# A minibinder against a bacterial nuclease domain

The target is a bacterial Phage-Barnase-EndoU-ColicinE5/D-RelE like nuclease 2 domain-containing protein.

Target sequence: MITLFPCPYLQREVILTLEREQHITERHPDLLPQYKQYLAETLLKPLLMRRSRRANNALLFSRWFDEIRRGHYVVISVITDTVPNIHPWIITAHLSRRMSKGDIIWQRL

Starting binder: DEEEEIEEQFIRYHSEFNTLYKAALANGHSKSSLARRSKLLSLIIEQTPLKEVVAYLKEMVAVLKKLAASPSDDDD

Co-folded model of the target and the binder:
Amino acid sequence: MITLFPCPYLQREVILTLEREQHITERHPDLLPQYKQYLAETLLKPLLMRRSRRANNALLFSRWFDEIRRGHYVVISVITDTVPNIHPWIITAHLSRRMSKGDIIWQRL
Amino acid sequence: DEEEEIEEQFIRYHSEFNTLYKAALANGHSKSSLARRSKLLSLIIEQTPLKEVVAYLKEMVAVLKKLAASPSDDDD
Repeated sequence: MITLFPCPYLQREVILTLEREQHITERHPDLLPQYKQYLAETLLKPLLMRRSRRANNALLFSRWFDEIRRGHYVVISVITDTVPNIHPWIITAHLSRRMSKGDIIWQRL
Repeated sequence: DEEEEIEEQFIRYHSEFNTLYKAALANGHSKSSLARRSKLLSLIIEQTPLKEVVAYLKEMVAVLKKLAASPSDDDD
């Protein structure tokens, strides 16, 4: 089953596949399954968007939540810059206490 | 650690796929044939574990390298 997240900044929905959700749950049990709604909030209203310096086709969406383990960023890596017929999709996500690296594309003022 | 390597491989080959896709269009290859390839990749991403997606993507990149290096005199 695929989860679709609205992402106004991409003007598209972002896909989370079941396989990716299971992977993130296994690798980052501090994020999933309990904080799945925060993935939705981060894509809906990000604080910061950065382009990965390692891959031009990946964007990092970040948002701070005071209530997650006394404050963490939710950081979502989304594959973008797709050719026709490929939707943006979440390759991974994690919690971080520090702002992620990368070139800033957009920042909430 | 091995799974982080798979993610890095996907990102790298996906970027190369996108570049070669655009180059194949520039060489005049069929838009509908190329769009079918990207649609198939999209379906595979949605239905298949990432490690297997990467394997498929590497094969697609090899195909696109041939198209991008070869002008489409048979598609014109």

All structures and binding outcomes here come from computation, not from measurement.

## Where the first two helices meet the target

With Tyr21 to Thr and Leu41 to Met introduced, the binder's predicted affinity falls. In the starting design, which remains the incumbent, Tyr21 on the first helix rests against target loop residues Val83 and Pro84, and Leu41 on the second meets target Ile86. The variant cannot be placed reliably, and either mutation could have disturbed this hydrophobic cover.

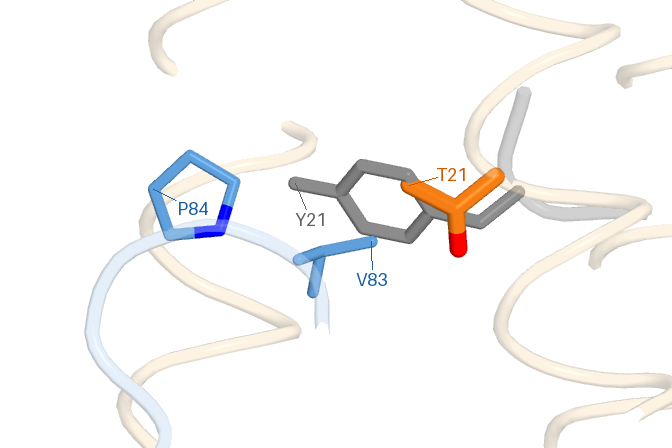
Binder Tyr21 to Thr beside target Val83 and Pro84, with the old side chain gray, the new one orange and target residues blue. Dashes in these pictures mark polar contacts in a single prediction; the discussion ignores those that don't recur across predictions.

Glu7 to Met renders the binder neither more nor less potent in predicted binding. On the first helix, Glu7 forms a salt bridge with target Arg20, hydrogen-bonds to His23 and touches Ile91. Methionine lies against target Ile91 and Thr92, so nonpolar contact may offset the lost polar bonds. Glu7 stays.

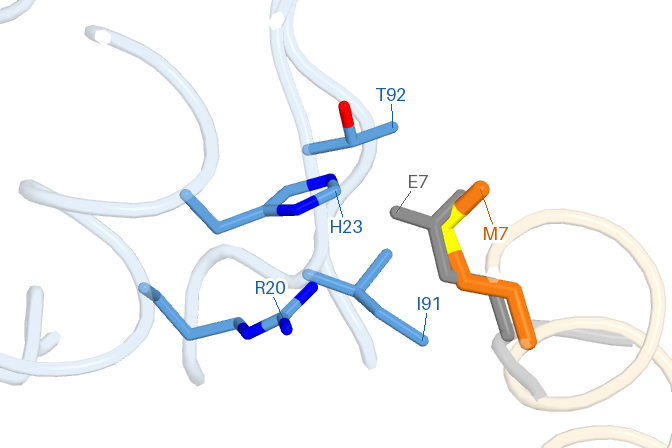
Binder Glu7 to Met among target Arg20, His23, Ile91 and Thr92.

In the variant with Ile11 to Ala and Ser38 to Glu, modelled recognition of the target is poorer than in the incumbent. Binder Ile11 nestles among target Ala55, Ile79 and Ile91, while Ser38 hydrogen-bonds to the backbone of target Pro84. No dependable complex emerges to show whether lost bulk or added charge is responsible.

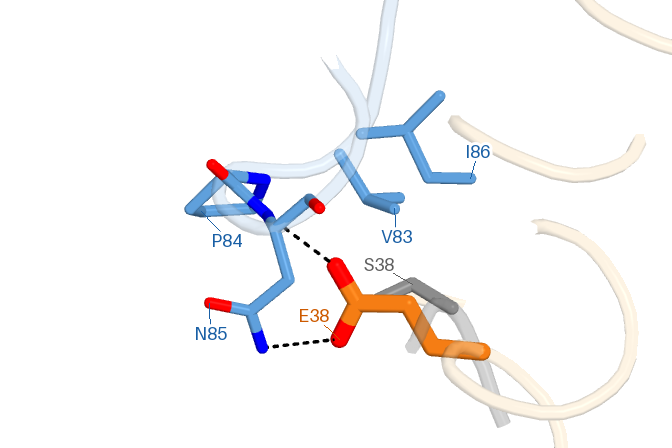
Binder Ser38 to Glu beside target Val83, Pro84, Asn85 and Ile86.

Make the mutations Glu7 to Asp and Leu41 to Tyr, and the design ends up a weaker binder in the prediction. Aspartate may be too short to reach target Arg20 and His23, or tyrosine too bulky beside target Ile86. The variant's position is too uncertain to check either idea.

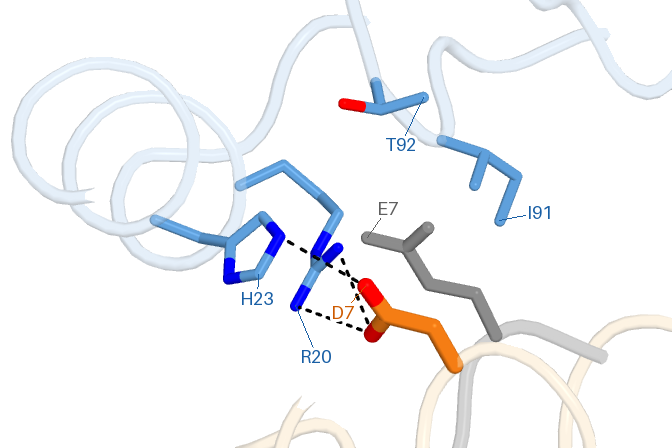
Binder Glu7 to Asp near target Arg20, His23, Ile91 and Thr92.

With Glu7 to Tyr and Leu41 to Phe introduced, computed affinity drops. Rings replace both the glutamate bridging to target Arg20 and the leucine against target Ile86, and the binding arrangement is again unresolved. Every Leu41 replacement so far has fared badly, but each comes with another mutation that could be to blame.

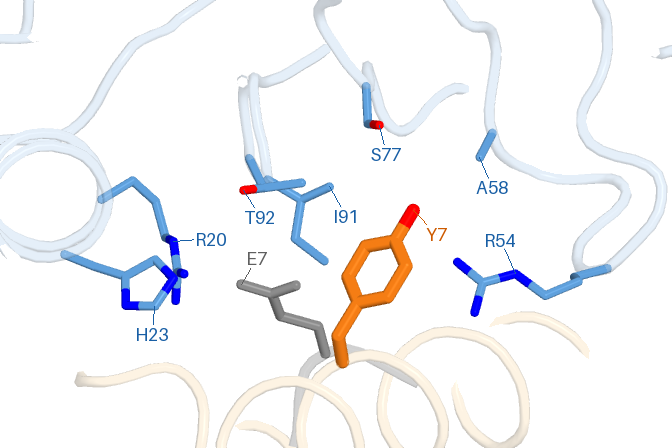
Binder Glu7 to Tyr with target residues including Arg20, His23, Arg54 and Ile91.

## Along the first helix

Glu7 to Leu with Ile11 to Thr leaves the binder about as potent in modelled binding. Leu7 retains contact with target Ile91 but gives up the polar bonds. The smaller Thr11 keeps only target Ala55, and binder Phe17 parts from target Val83. The contacts do not explain why these losses cost so little, and neither mutation is kept.

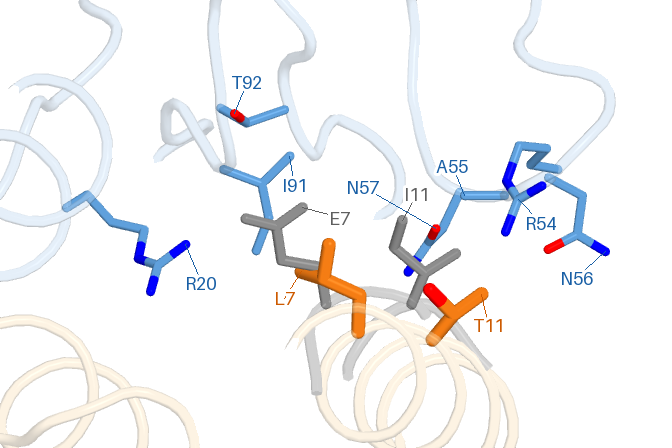
Binder Ile11 to Thr and Glu7 to Leu near target Arg20, Ala55, Asn57 and Ile91.

In the Glu16 to Gln variant, predicted recognition roughly equals the incumbent's. Neither side chain has a lasting contact with the target, which probably explains why removing the charge matters little. Binder Asn18 also loses its hydrogen bond to the backbone of target Asp81, with no evident penalty. The incumbent stands.

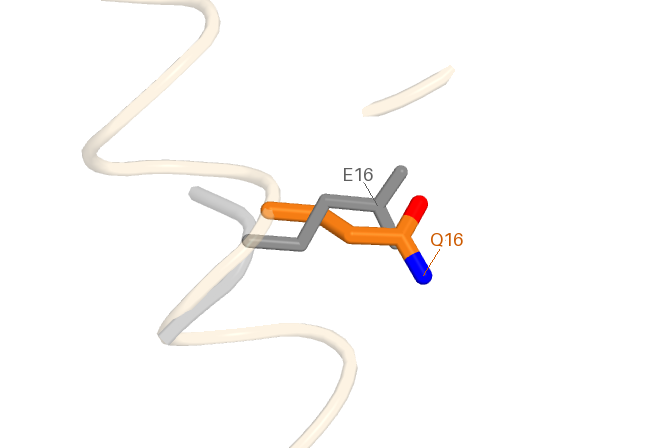
Binder Glu16 to Gln, with no target residue near enough to draw.

Change Glu3 to Arg and the design is expected to bind much like the incumbent. Both side chains lean on target His23. Arginine also reaches target Arg27, where repulsion between positive charges may cancel the benefit of added contact. The mutation is not adopted.

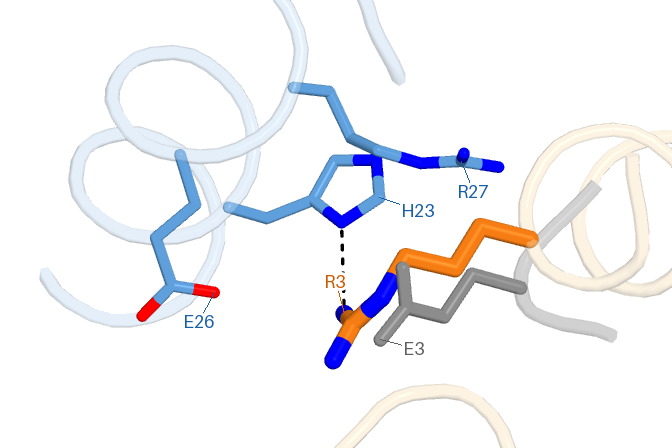
Binder Glu3 to Arg beside target His23, Glu26 and Arg27.

## The target loop from Asp81 to Ile86

With Ser38 to Glu introduced alone, predicted affinity falls. The small serine on the second helix fits against target Ile86 and hydrogen-bonds to the backbone of Pro84. Glutamate is longer and lacks serine's hydroxyl donor, so it probably fits poorly, although no trustworthy structure confirms this. This mutation could suffice to explain the earlier loss alongside Ile11 to Ala.

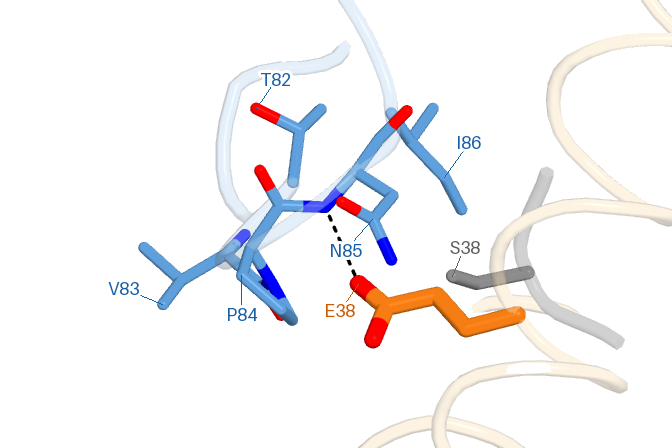
Binder Ser38 to Glu against the target stretch from Thr82 to Ile86.

Phe17 to Lys with Asn18 to Asp renders the binder less potent in computed binding. Both original residues touch target Val83, and Asn18 hydrogen-bonds to the backbone of target Asp81. The variant has no well-defined placement, but new charges beside a valine, or an acid near Asp81, could plausibly be unfavorable.

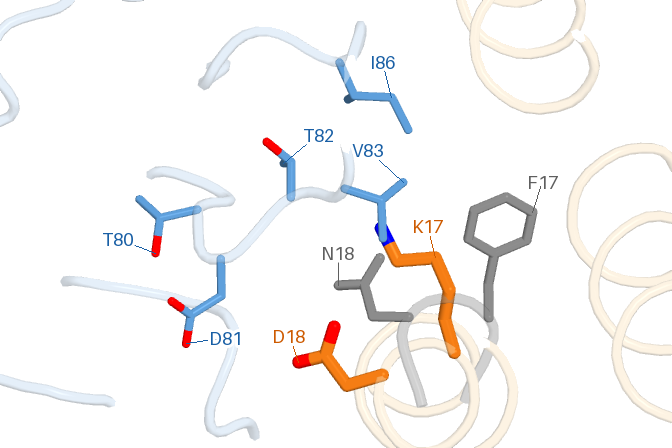
Binder Phe17 to Lys and Asn18 to Asp, overlaid on the earlier design's pose, near target Asp81, Val83 and Ile86.

In the variant with Asn18 to His and Ser42 to Tyr, predicted recognition is poorer than in the incumbent. The original residues hydrogen-bond to the target's backbone at Asp81 and Asn85, respectively. Rings may be too large for such close approaches, but the complex is uncertain and the mutations' effects cannot be separated.

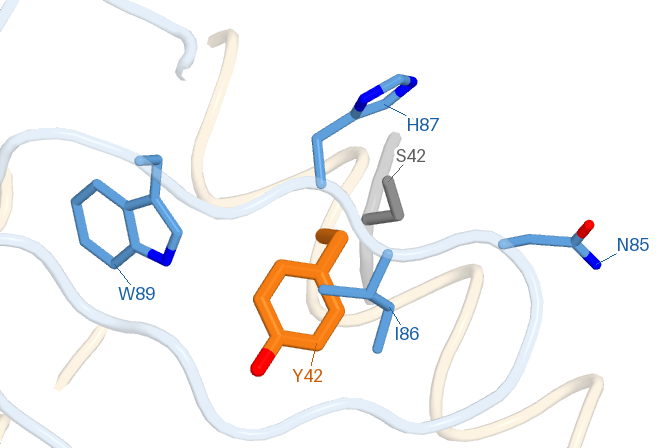
Binder Ser42 to Tyr beside target Asn85, Ile86, His87 and Trp89.

## The end of the second helix and its adjoining loop

Change Pro49 to Ser and the design ends up a stronger binder in the prediction. This binder loop residue only grazes target Glu19 as proline, but settles against it as serine, perhaps because the backbone is freer. Binder His14 gains contact with target Asn57, and Ser38 with target Val83. Meanwhile binder Glu7 leaves target Ile91, and hydrogen bonds to target Asn57 and Asp81 lapse, suggesting a wider adjustment. This variant becomes the incumbent.

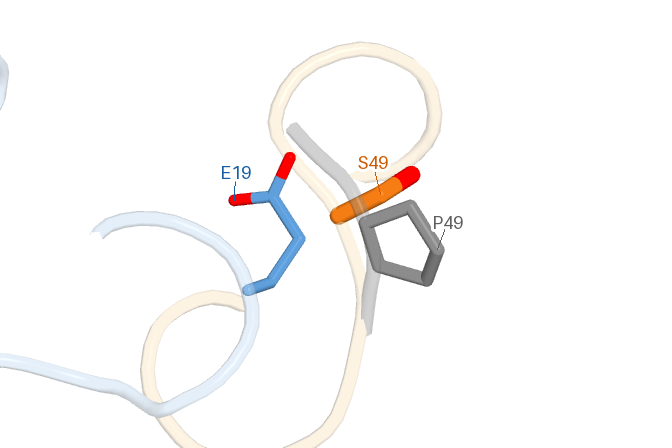
Binder Pro49 to Ser beside target Glu19.

With Glu46 to Phe introduced, modelled affinity declines. Glu46, on the second helix, lies against target Ile2 and Ile15, whereas the ring meets Ile15, Thr17 and Trp89. Binder Glu7 regains target Ile91, but Tyr21 loses target Pro84, and Ala35 and Lys39 lose target Asn85. Accommodating the ring may pull the binder off that target loop.

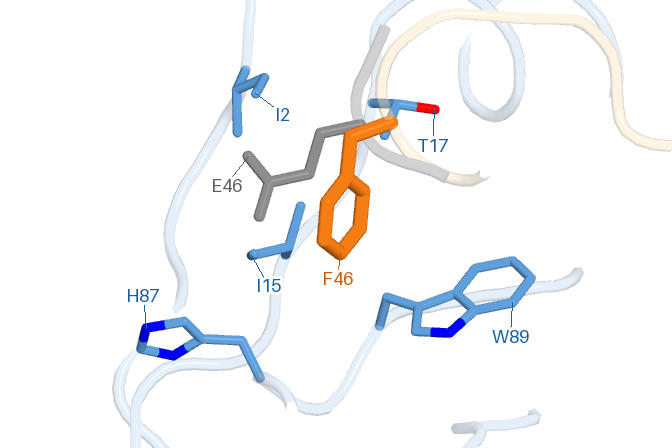
Binder Glu46 to Phe among target Ile2, Ile15, Thr17 and Trp89.

Glu46 to Ser renders the binder far less potent in predicted binding. Serine probably cannot span the distance to target Ile2 and Ile15, although the variant yields no credible complex in which to see this.

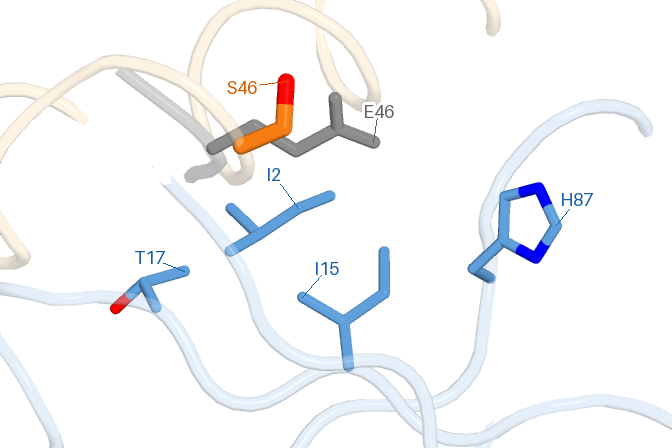
Binder Glu46 to Ser near target Ile2, Ile15, Thr17 and His87.

## Acidic positions and their neighbors on both helices

In the variant with Glu8 to Ala and Glu16 to Gln, computed recognition improves over the incumbent. Binder Glu8 gives up a salt bridge with target Arg54, which alanine scarcely reaches. Gln16 has no steady partner, and binder Ser38 picks up target Ile86. The earlier neutral result for Gln16 points tentatively to Ala8, but the contacts offer no clear reason for the gain. Both mutations join Ser49 in the incumbent.

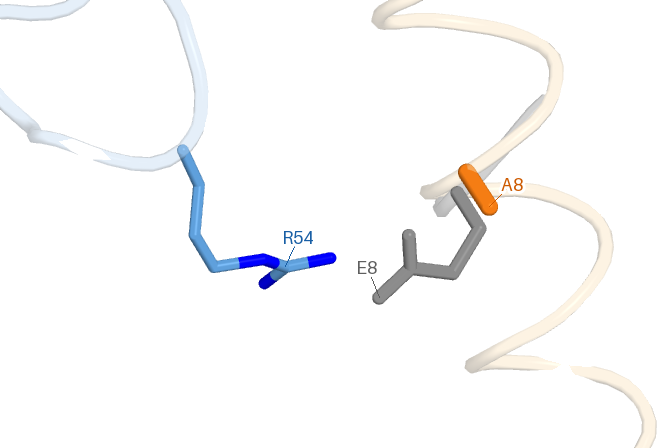
Binder Glu8 to Ala beside target Arg54.

Change Glu46 to Asp and the design is predicted to end up a much weaker binder. In this incumbent Glu46 only brushes target Ile2, Ile15 and Thr17, so its contacts do not account for so large a loss. Aspartate keeps the charge yet, like serine, leaves the binding arrangement unresolved, suggesting that side-chain length matters.

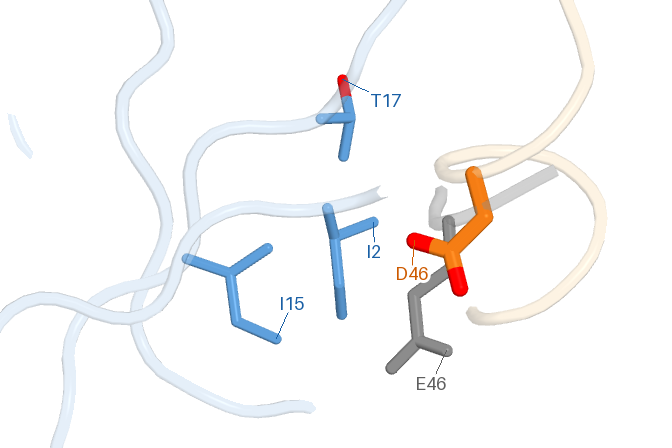
Binder Glu46 to Asp near target Ile2, Ile15 and Thr17.

With Glu3 to Asp and Phe10 to Ala introduced, predicted affinity rises. In the incumbent, Glu3 forms a salt bridge with target Arg20 and hydrogen-bonds to His23. Asp3 still touches target His23 but pairs with Arg27, which binder Asp1 releases. Ala10 gives up most of phenylalanine's contact with target Ile79, Trp89 and Ile91.

Nearby, binder Glu7 gains target Ile91 and Thr92, binder Ile11 trades target Arg54 for Ile79, and binder His14 leaves target Asn57. Removing the ring may let the helix settle differently on the target's strands, but neither mutation is tested alone. Both are carried forward.

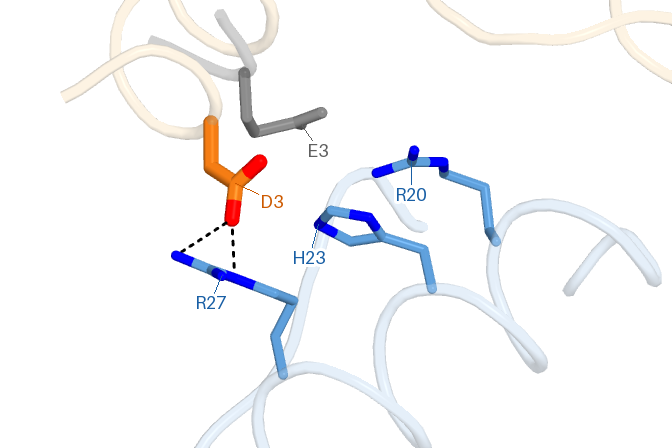
Binder Glu3 to Asp beside target Arg20, His23 and Arg27.

Leu41 to Gln with Glu46 to Phe renders the binder far less potent in modelled binding. Gln41 keeps target Ile86 and adds a hydrogen bond to the backbone of target His87, and binder Ile44 gains target Trp89. However, Phe46 loses target Ile2 and finds no steady replacement. Binder Asn18 leaves target Val83, while Ala35 and Ser38 lose hydrogen bonds to target Asn85 and Pro84. As with Phe46 alone, a loosened hold on the target loop may be the cause.

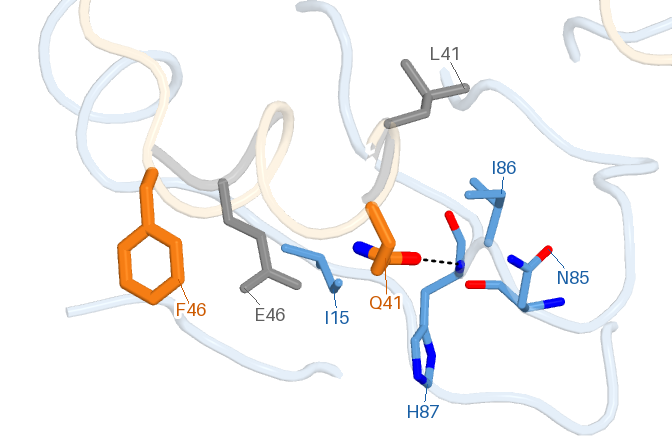
Binder Leu41 to Gln and Glu46 to Phe, with the old binder overlaid on the new pose, near target Ile15, Asn85, Ile86 and His87.

## The interface as a whole

The best design carries Glu3 to Asp, Glu8 to Ala, Phe10 to Ala, Glu16 to Gln and Pro49 to Ser. It is predicted to bind far better than the starting design, with a confidently modelled interface.

Final binder: DEDEEIEAQAIRYHSQFNTLYKAALANGHSKSSLARRSKLLSLIIEQTSLKEVVAYLKEMVAVLKKLAASPSDDDD

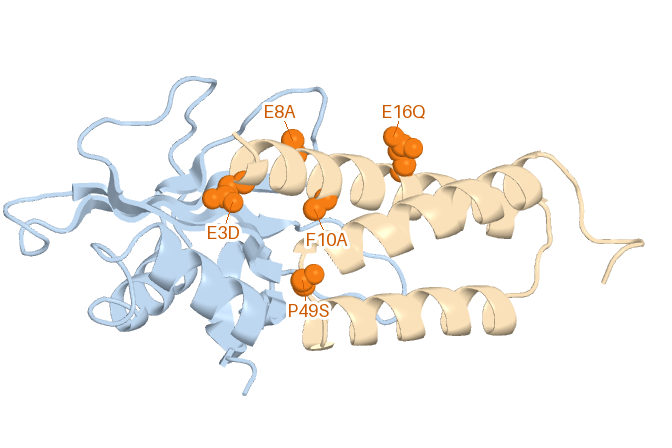
The final complex, with the target pale blue, the binder pale orange and side chains that differ from the start as orange spheres.

The predictions favor hydrophobic cover for the target's strands: binder Ile11 and His14 on target Ile79, and binder His14, Ile45, Leu50 and Val53 on target Trp89. Beside the target's helix, they favor binder Ser49 over proline against target Glu19. Asp3 facing target Arg27 is favored in combination with a small residue at binder position 10, as is Ala8 together with Gln16. Binder position 7 tolerates methionine in place of glutamate.

Along the target loop, the predictions favor compact hydrogen-bonding side chains at binder Asn18, Ser38 and Ser42, with Tyr21 and Leu41 covering target Val83, Pro84 and Ile86. Of these binder positions, only 38 is tested alone. The clearest things to avoid are glutamate there and replacing binder Glu46 with a shorter side chain or a phenylalanine ring.